Designing a minibinder against YeeZ

The target is the protein YeeZ from Gammaproteobacteria: MKKVAIVGLGWLGMPLAMSLSARGWQVTGSKTTQDGVEAARMSGIDSYLLRMEPELVCDSDDLDALMDADALVITLPARRSGPGDEFYLQAVQELVDSALAHRIPRIIFTQLNVCLWRRARHGERNHPA

The starting binder is: ETEFGRELDRALKAALREAARKVARLMAALGFRIRSFVIRTRFRRLDPGVTVVVIRLNFRLREVN

In silico complex, binder last:
């Protein structure tokens, strides 16, 4: 059985889930709000409510259903400068511990880094758009 | 298991490229021009029977304004 769990179904995770599903994989994922869970289900992706605070907060039956998978993809943003670093590390550790307890043999970390490039105001005359 | 891992890696990389293109289209609609995106993959074995994969997606965006 080819089943992948994605935590969470956000800006990267949701398109990933839809692409994997279209390729014949079973995909489950997590959302941080019930409205998000319902929206994901309307898109055809099984979803469960799960929050990191930084402890993992999830109904135990939902967590078992989510973590019954052959691989776990973690899409948590790592780009929380300042006070978010400790949160990210603990949240990742909680997810990894849960995946190991559920005997998931493959854990994938995805890191989305967005670098906003701005044209410098120096140099020759720039042309305003 | 090894066959499973290769199949998953291939599917995941393809799906991530497709997902990245969708994100790029959304960013373009929000007024950003995509200059590049790069997918880098590293594999590590942390414990017996557990494979960890780190995939980094880097987007370079330019504000159109």
């Amino acid at each position: 059985m080819k089943k992948v769990a994605i935590v969470g179904l956000g800006w990267l995770g949701m398109p990933l889930a839809m692409s994997l599903s279209a390729r014949g994989w079973q995909v489950t994922g997590s959302k941080t709000t019930q409205d998000g869970v319902e929206a994901a289900r309307m898109s055809g992706i099984d979803s469960y409510l799960l929050r990191m605070e930084p402890e993992l907060v999830c109904d135990s039956d939902d967590l078992d259903a989510l973590m019954d998978a052959d691989a776990l993809v973690i899409t948590l943003p790592a780009r929380r400068s300042g006070p978010g670093d400790e949160f990210y590390l603990q949240a990742v550790q909680e997810l990894v511990d849960s995946a190991l307890a559920h005997r998931i043999p493959r854990i994938i970390f995805t890191q989305l880094n967005v670098c906003l490039w701005r044209r410098a105001r120096h140099g020759e005359r720039n042309h305003p758009a | 298991e090894t066959e499973f891992g290769r199949e998953l890696d291939r599917a995941l990389k393809a799906a991530l490229r497709e997902a990245a293109r969708k994100v790029a289209r959304l960013m373009a609609a929000l007024g950003f021009r995509i200059r590049s995106f790069v997918i880098r993959t590293r594999f590590r074995r942390l414990d017996p029977g557990v494979t960890v994969v780190v995939i980094r997606l880097n987007f370079r965006l330019r504000e159109v304004n």

All structures and effects on binding described here are computed predictions, not measurements.

Round 1 tries V53→A. In the binder's second strand, V53 makes backbone hydrogen bonds with target I107 and F109 and rests against I108. Does the variant improve binding?

Prediction: No; binding is neither better nor worse, and the starting design remains the incumbent, the best so far. Alanine keeps the same contacts, probably because backbone pairing asks little of this side chain.

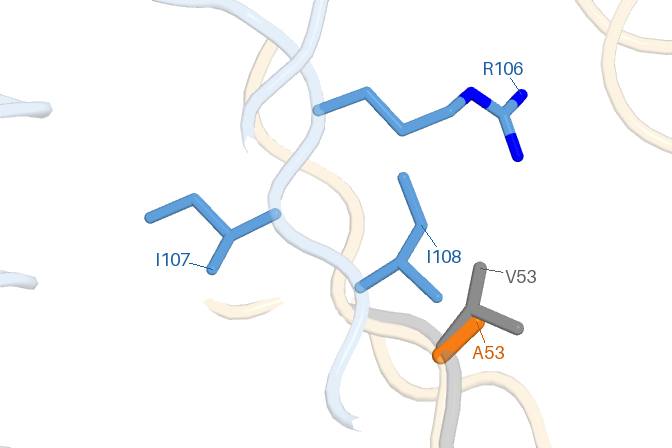
V53→A beside target R106, I107 and I108, with the old side chain gray, the new one orange and target residues blue. Dashes in these pictures mark polar contacts in a single prediction; the text goes by what most predictions agree on, which may be fewer bonds.

Round 2 tries D9→E in the binder's helix, where D9 forms a salt bridge with target R106. Is this bad news for binding?

Prediction: Neither good nor bad, so D9 stays. Glutamate finds no lasting partner, which suggests the bridge contributes little.

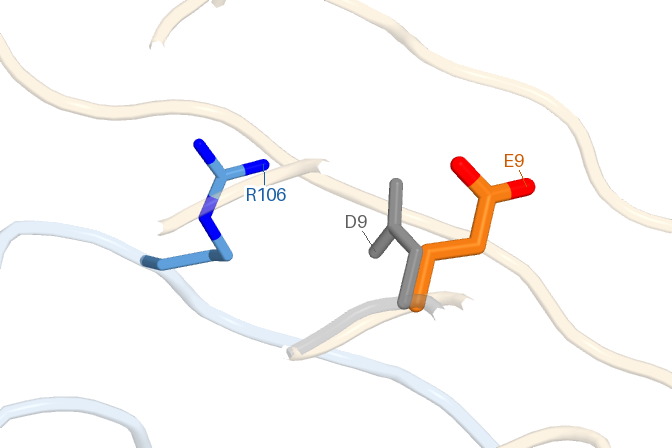
D9→E near target R106.

Round 3 tries A19→Q at a helix position that touches target P15. What is the net effect on binding?

Prediction: A large net gain, and the variant becomes the incumbent. Glutamine keeps target P15 and reaches W11, L12 and L112. Among other shifts, binder M27 meets target L116 and binder L26 leaves target W11. The longer side chain probably fills space that alanine leaves empty.

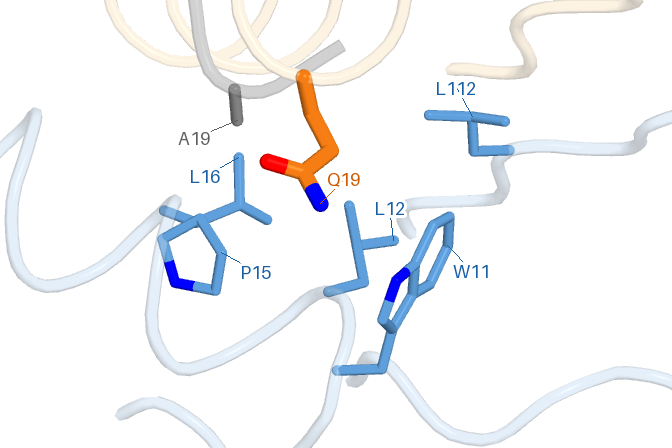
A19→Q among target W11, L12, P15, L16 and L112.

Round 4 tries I55→H. Binder I55 lies against target I108 and pairs with the backbone of F109 and Q111. Is this an improvement?

Prediction: No, a regression, so I55 stays. Histidine preserves the pairing but loses target I108, and the helix contacts rearrange. A polar ring seems a poor replacement for a branched hydrocarbon on this hydrophobic surface.

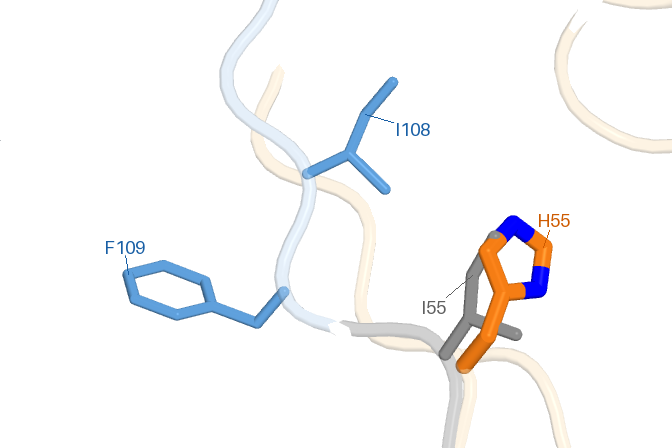
I55→H beside target I108 and F109.

Round 5 tries G5→D at a helix position that only grazes target R106. Does that spell trouble for binding?

Prediction: Yes, serious trouble, and G5 stays. Aspartate forms a salt bridge with target R106, while binder D9 loses its own and binder L8 and L12 change hydrophobic partners. Making room for a side chain may unsettle the helix, at a cost the new bridge cannot repay.

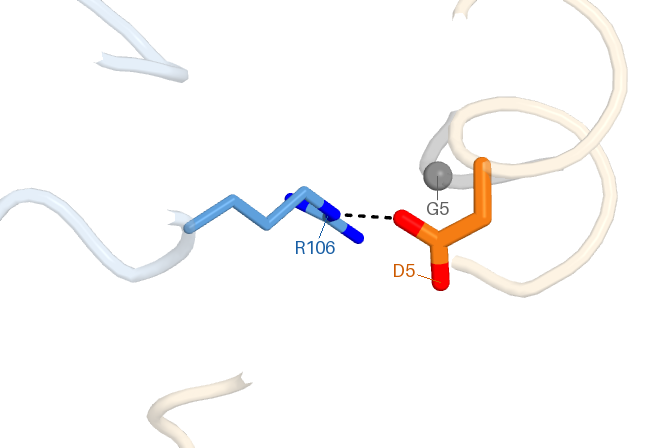
G5→D next to target R106.

Round 6 tries A15→I + R56→Y + E63→A. Binder A15 touches target L16, binder R56 hydrogen-bonds to target Q111, and binder E63 has a backbone bond to target W117 and a salt bridge to R118. What is their net effect?

Prediction: A large net loss, so none is kept. Isoleucine adds target P15 and S19, but tyrosine touches Q111 without the hydrogen bond, and alanine gives up both of glutamate's bonds. Lost polar interactions or crowding under the helix could be responsible; no single substitution can be blamed.

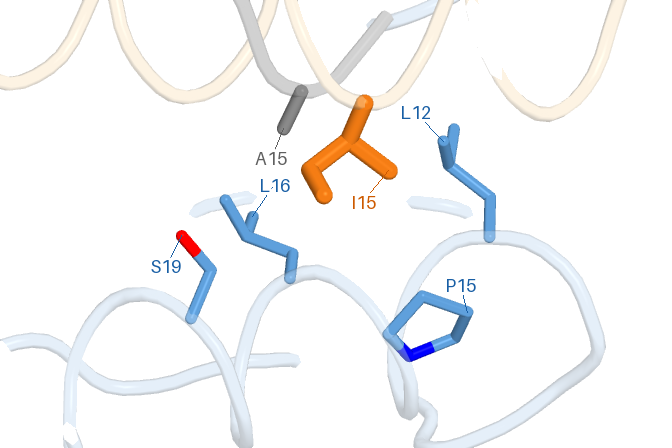
A15→I with target L12, P15, L16 and S19.

Round 7 tries F59→L. In the incumbent, F59 pairs with the backbone of target N113 and C115. Does leucine improve binding?

Prediction: Yes, an improvement, and this is the new incumbent. The pairing is unchanged. Binder L57 now meets target L112, binder F32 meets target R118, and binder E63 trades its salt bridge for a hydrogen bond to the backbone of target R119. The smaller side chain may let the strand settle, though its own contacts do not explain the gain.

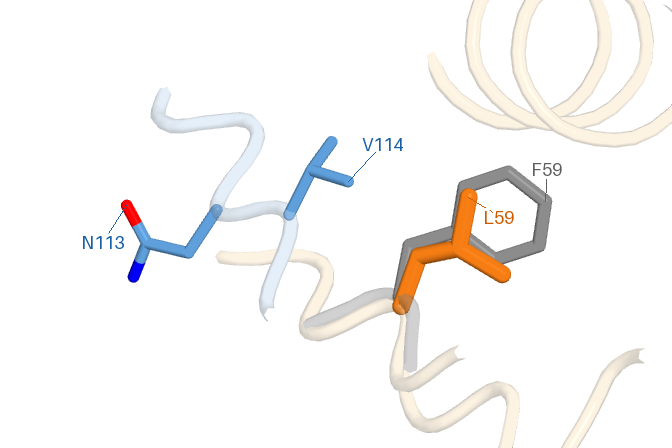
F59→L beside target N113 and V114.

Round 8 tries L12→V. Binder L12 nestles among target L16, L20, V73, I108 and T110. Is shortening it bad news?

Prediction: Neither good nor bad, and the incumbent stands. Valine retains only target L16, but binder L8 picks up target V73 and binder F4 picks up target V4, which may compensate.

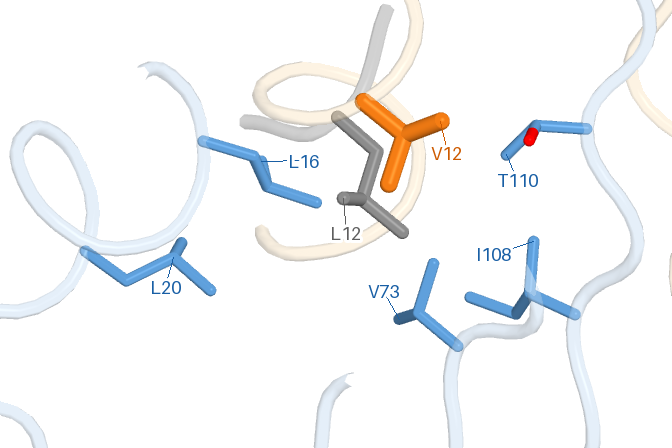
L12→V among target L16, L20, V73, I108 and T110.

Round 9 tries D9→R + Q19→I + L61→A. Binder D9 bridges to target R106. Binder Q19 touches target W11, L12, P15 and L112, here also hydrogen-bonding to the W11 backbone. Binder L61 pairs with target C115 and W117 and leans on L116. Where does binding end up?

Prediction: No net effect, and nothing is carried forward. Arginine has no steady partner, isoleucine exchanges target W11 for L16, and alanine keeps only the backbone bonds. Filling space may matter more at position 19 than hydrogen bonding, although the combined effects could be cancelling.

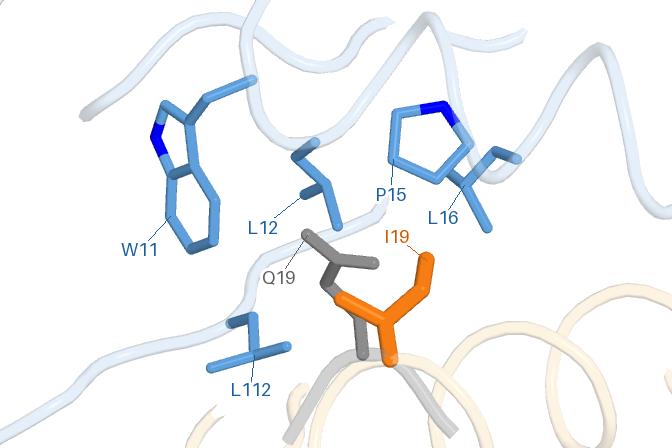
Q19→I among target W11, L12, P15, L16 and L112.

Round 10 tries D9→E + L12→I + V50→T. Binder D9 pairs with target R106, binder L12 occupies the patch around target L16 and I108, and binder V50 touches target L100. Is the combination an improvement?

Prediction: No; binding is about the same, and the incumbent stays. Glutamate again loses the bridge, isoleucine keeps all of the patch but target L20, and threonine adds target I107. These modest changes in shape seem easy to accommodate.

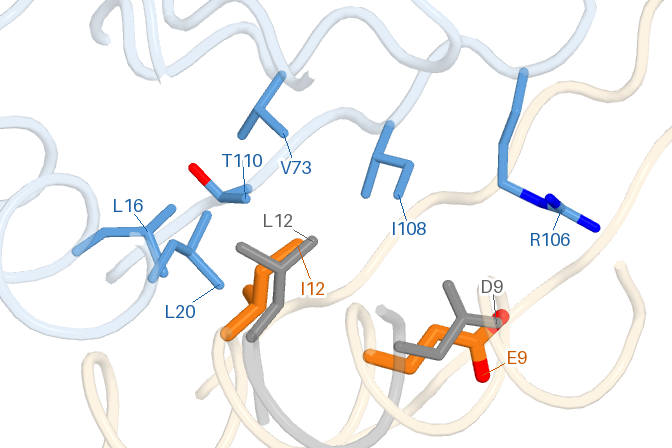
L12→I and D9→E with target L16, L20, V73, R106, I108 and T110.

Round 11 tries N58→T at a strand position that hydrogen-bonds to target N113. Is this bad news for the binder?

Prediction: Neither good nor bad, so N58 remains. Threonine only brushes target N113 and C115, suggesting that the hydrogen bond is dispensable.

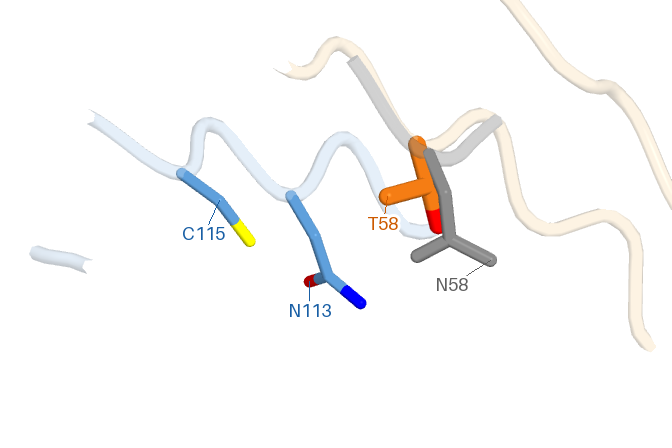
N58→T near target N113 and C115.

Round 12 tries A11→L + R56→Y + L57→F. Binder A11 touches target R23, binder R56 hydrogen-bonds to target Q111, and binder L57 rests on target L112 while pairing with Q111 and N113. What is the net effect?

Prediction: A net loss, and all are dropped. Leucine adds target L20 and W25, tyrosine loses the hydrogen bond, and phenylalanine keeps the old contacts. Binder L12 also leaves target V73 and I108, so added bulk may displace the helix. R56→Y again appears in a losing combination, but has not been isolated.

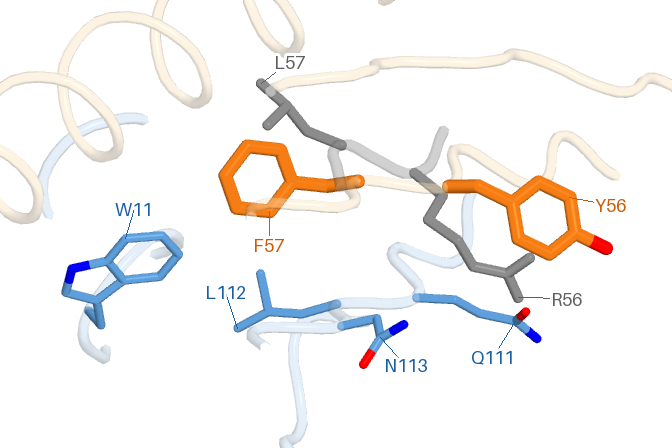
L57→F and R56→Y with target W11, Q111, L112 and N113.

Round 13 tries A11→V alone, at the same helix position beside target R23. Does it improve binding?

Prediction: No; binding is neither better nor worse, and A11 stays. Valine adds target L20 without altering other contacts, so there appears to be room here but little to gain.

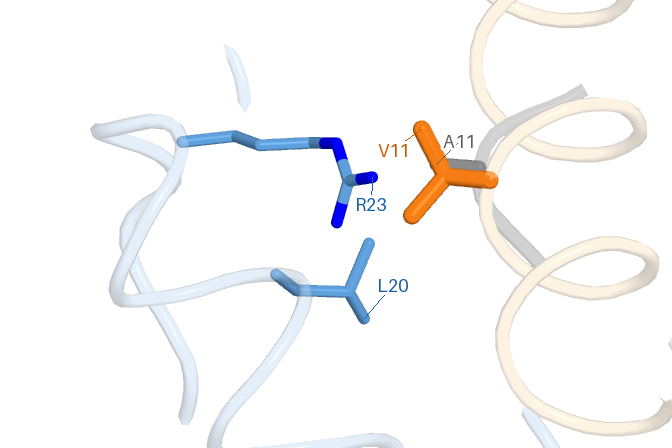
A11→V beside target L20 and R23.

Round 14 tries V52→S, where the binder's valine lies against target F109. Is a small polar residue bad news here?

Prediction: Neither good nor bad, and V52 is retained. Serine just skims target I107 and F109. The backbone bonds on either side probably hold the strand regardless.

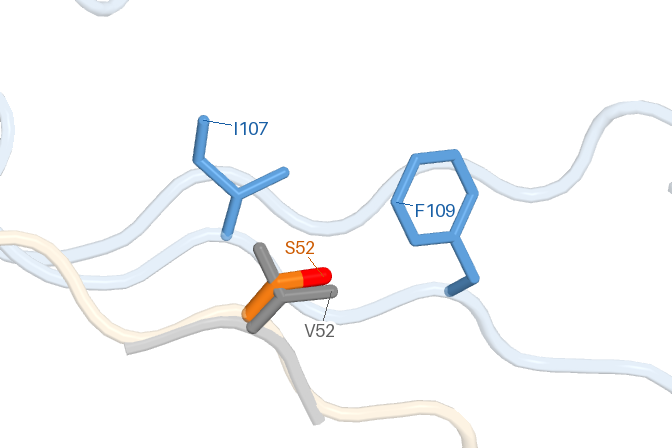
V52→S near target I107 and F109.

Round 15 tries L12→V + D47→R + L57→G. Binder L12 fills its hydrophobic patch, D47 in the binder's first strand has no steady target partner, and binder L57 touches target L112. What is the net effect on binding?

Prediction: A net gain, and all three enter the incumbent. Valine touches target L16 and T110, and arginine reaches target L100. Glycine loses target L112 but keeps the backbone pairing, while binder I55 gains a backbone hydrogen bond to target T110. Since L12→V alone is neutral, the benefit probably involves arginine's reach, the room glycine frees, or the substitutions acting together.

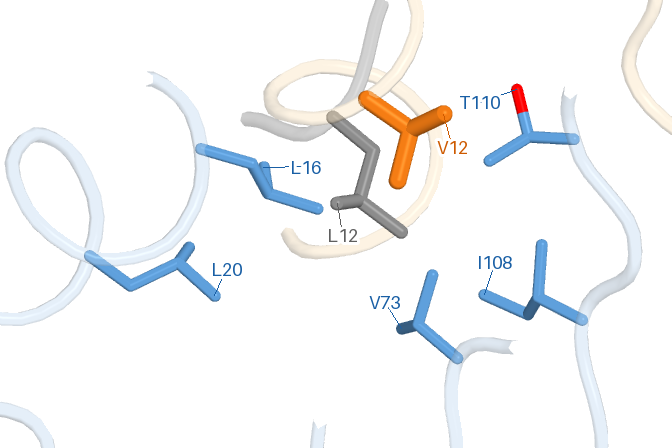
L12→V with target L16, L20, V73, I108 and T110.

Round 16 tries F4→L. Near the start of the binder's helix, F4 contacts target K2, V4, W25, D70 and A71. Is leucine an improvement?

Prediction: No; binding is about level, so F4 stays. Leucine keeps only target K2 and W25. Binder E7 gains a hydrogen bond to target W25 and binder A11 reaches target L20, perhaps offsetting the loss.

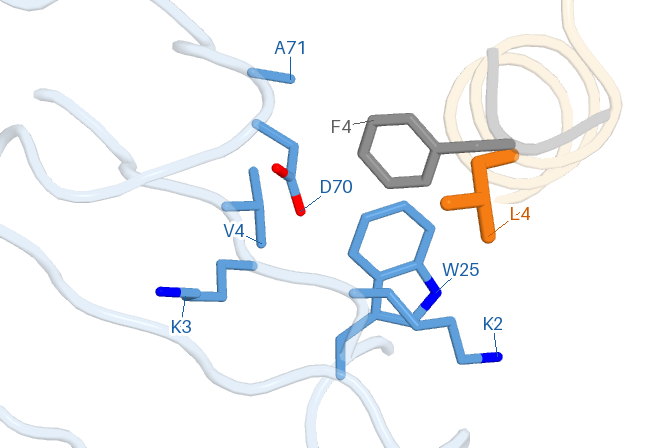
F4→L among target K2, K3, V4, W25, D70 and A71.

Round 17 tries E63→Q. In this incumbent, E63 has a salt bridge to target R118 and hydrogen bonds to the backbone of W117 and R119. Is removing its charge bad news?

Prediction: Neither good nor bad, and E63 remains. Glutamine loses the salt bridge but keeps both hydrogen bonds and still touches target R118, so the charge seems unnecessary.

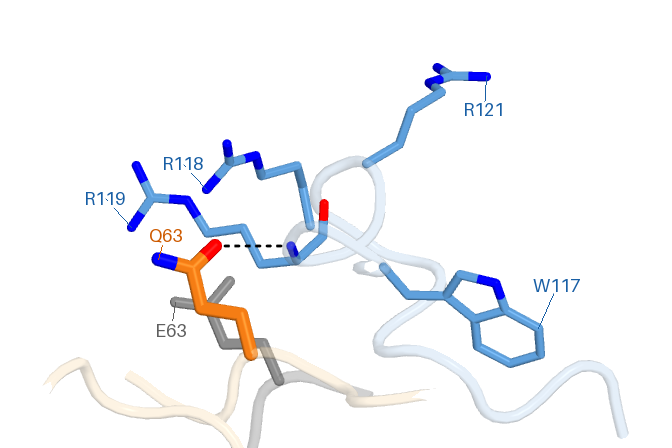
E63→Q with target W117, R118, R119 and R121.

The best design overall carries L12→V + A19→Q + D47→R + L57→G + F59→L. It is predicted to bind far better than the start, with a confidently modelled interface. Its sequence is: ETEFGRELDRAVKAALREQARKVARLMAALGFRIRSFVIRTRFRRLRPGVTVVVIRGNLRLREVN

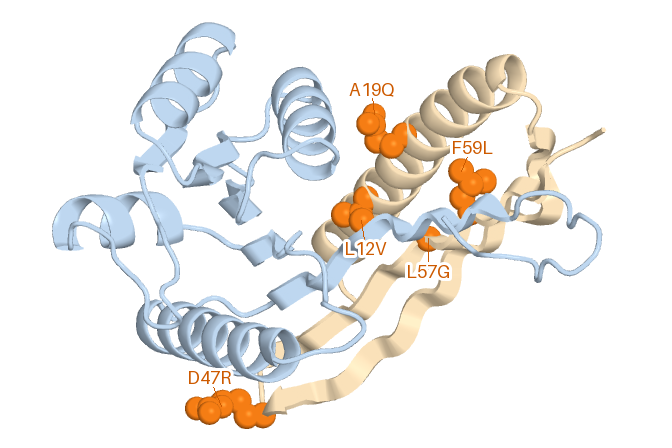
The final complex, with the target pale blue, the binder pale orange and side chains that differ from the start as orange spheres.

The predictions favor a binder that pairs a strand with the target's backbone from P105 to W117, through binder positions 51, 53, 55, 57, 59, 61 and 63, and lays a helix over the neighboring hydrophobic surface. The clearest preference is at binder position 19, for a side chain that reaches beyond target P15 toward W11 and L12. Glutamine does so, and isoleucine is tolerated in combination. On the binder's strand, the predictions favor hydrophobic isoleucine at 55 and leucine over phenylalanine at 59. Arginine at 47 and glycine at 57 are favored as a set with valine at 12, a position that accepts several aliphatic residues.

The salt bridges at binder positions 9 and 63 and the hydrogen bond at 58 appear optional, and positions 4, 52 and 53 each tolerate a smaller residue. The predictions argue against aspartate in place of glycine at 5 and against histidine at 55. They also disfavor the combinations that pair tyrosine at 56 with added bulk at 15 and alanine at 63, or with added bulk at 11 and 57.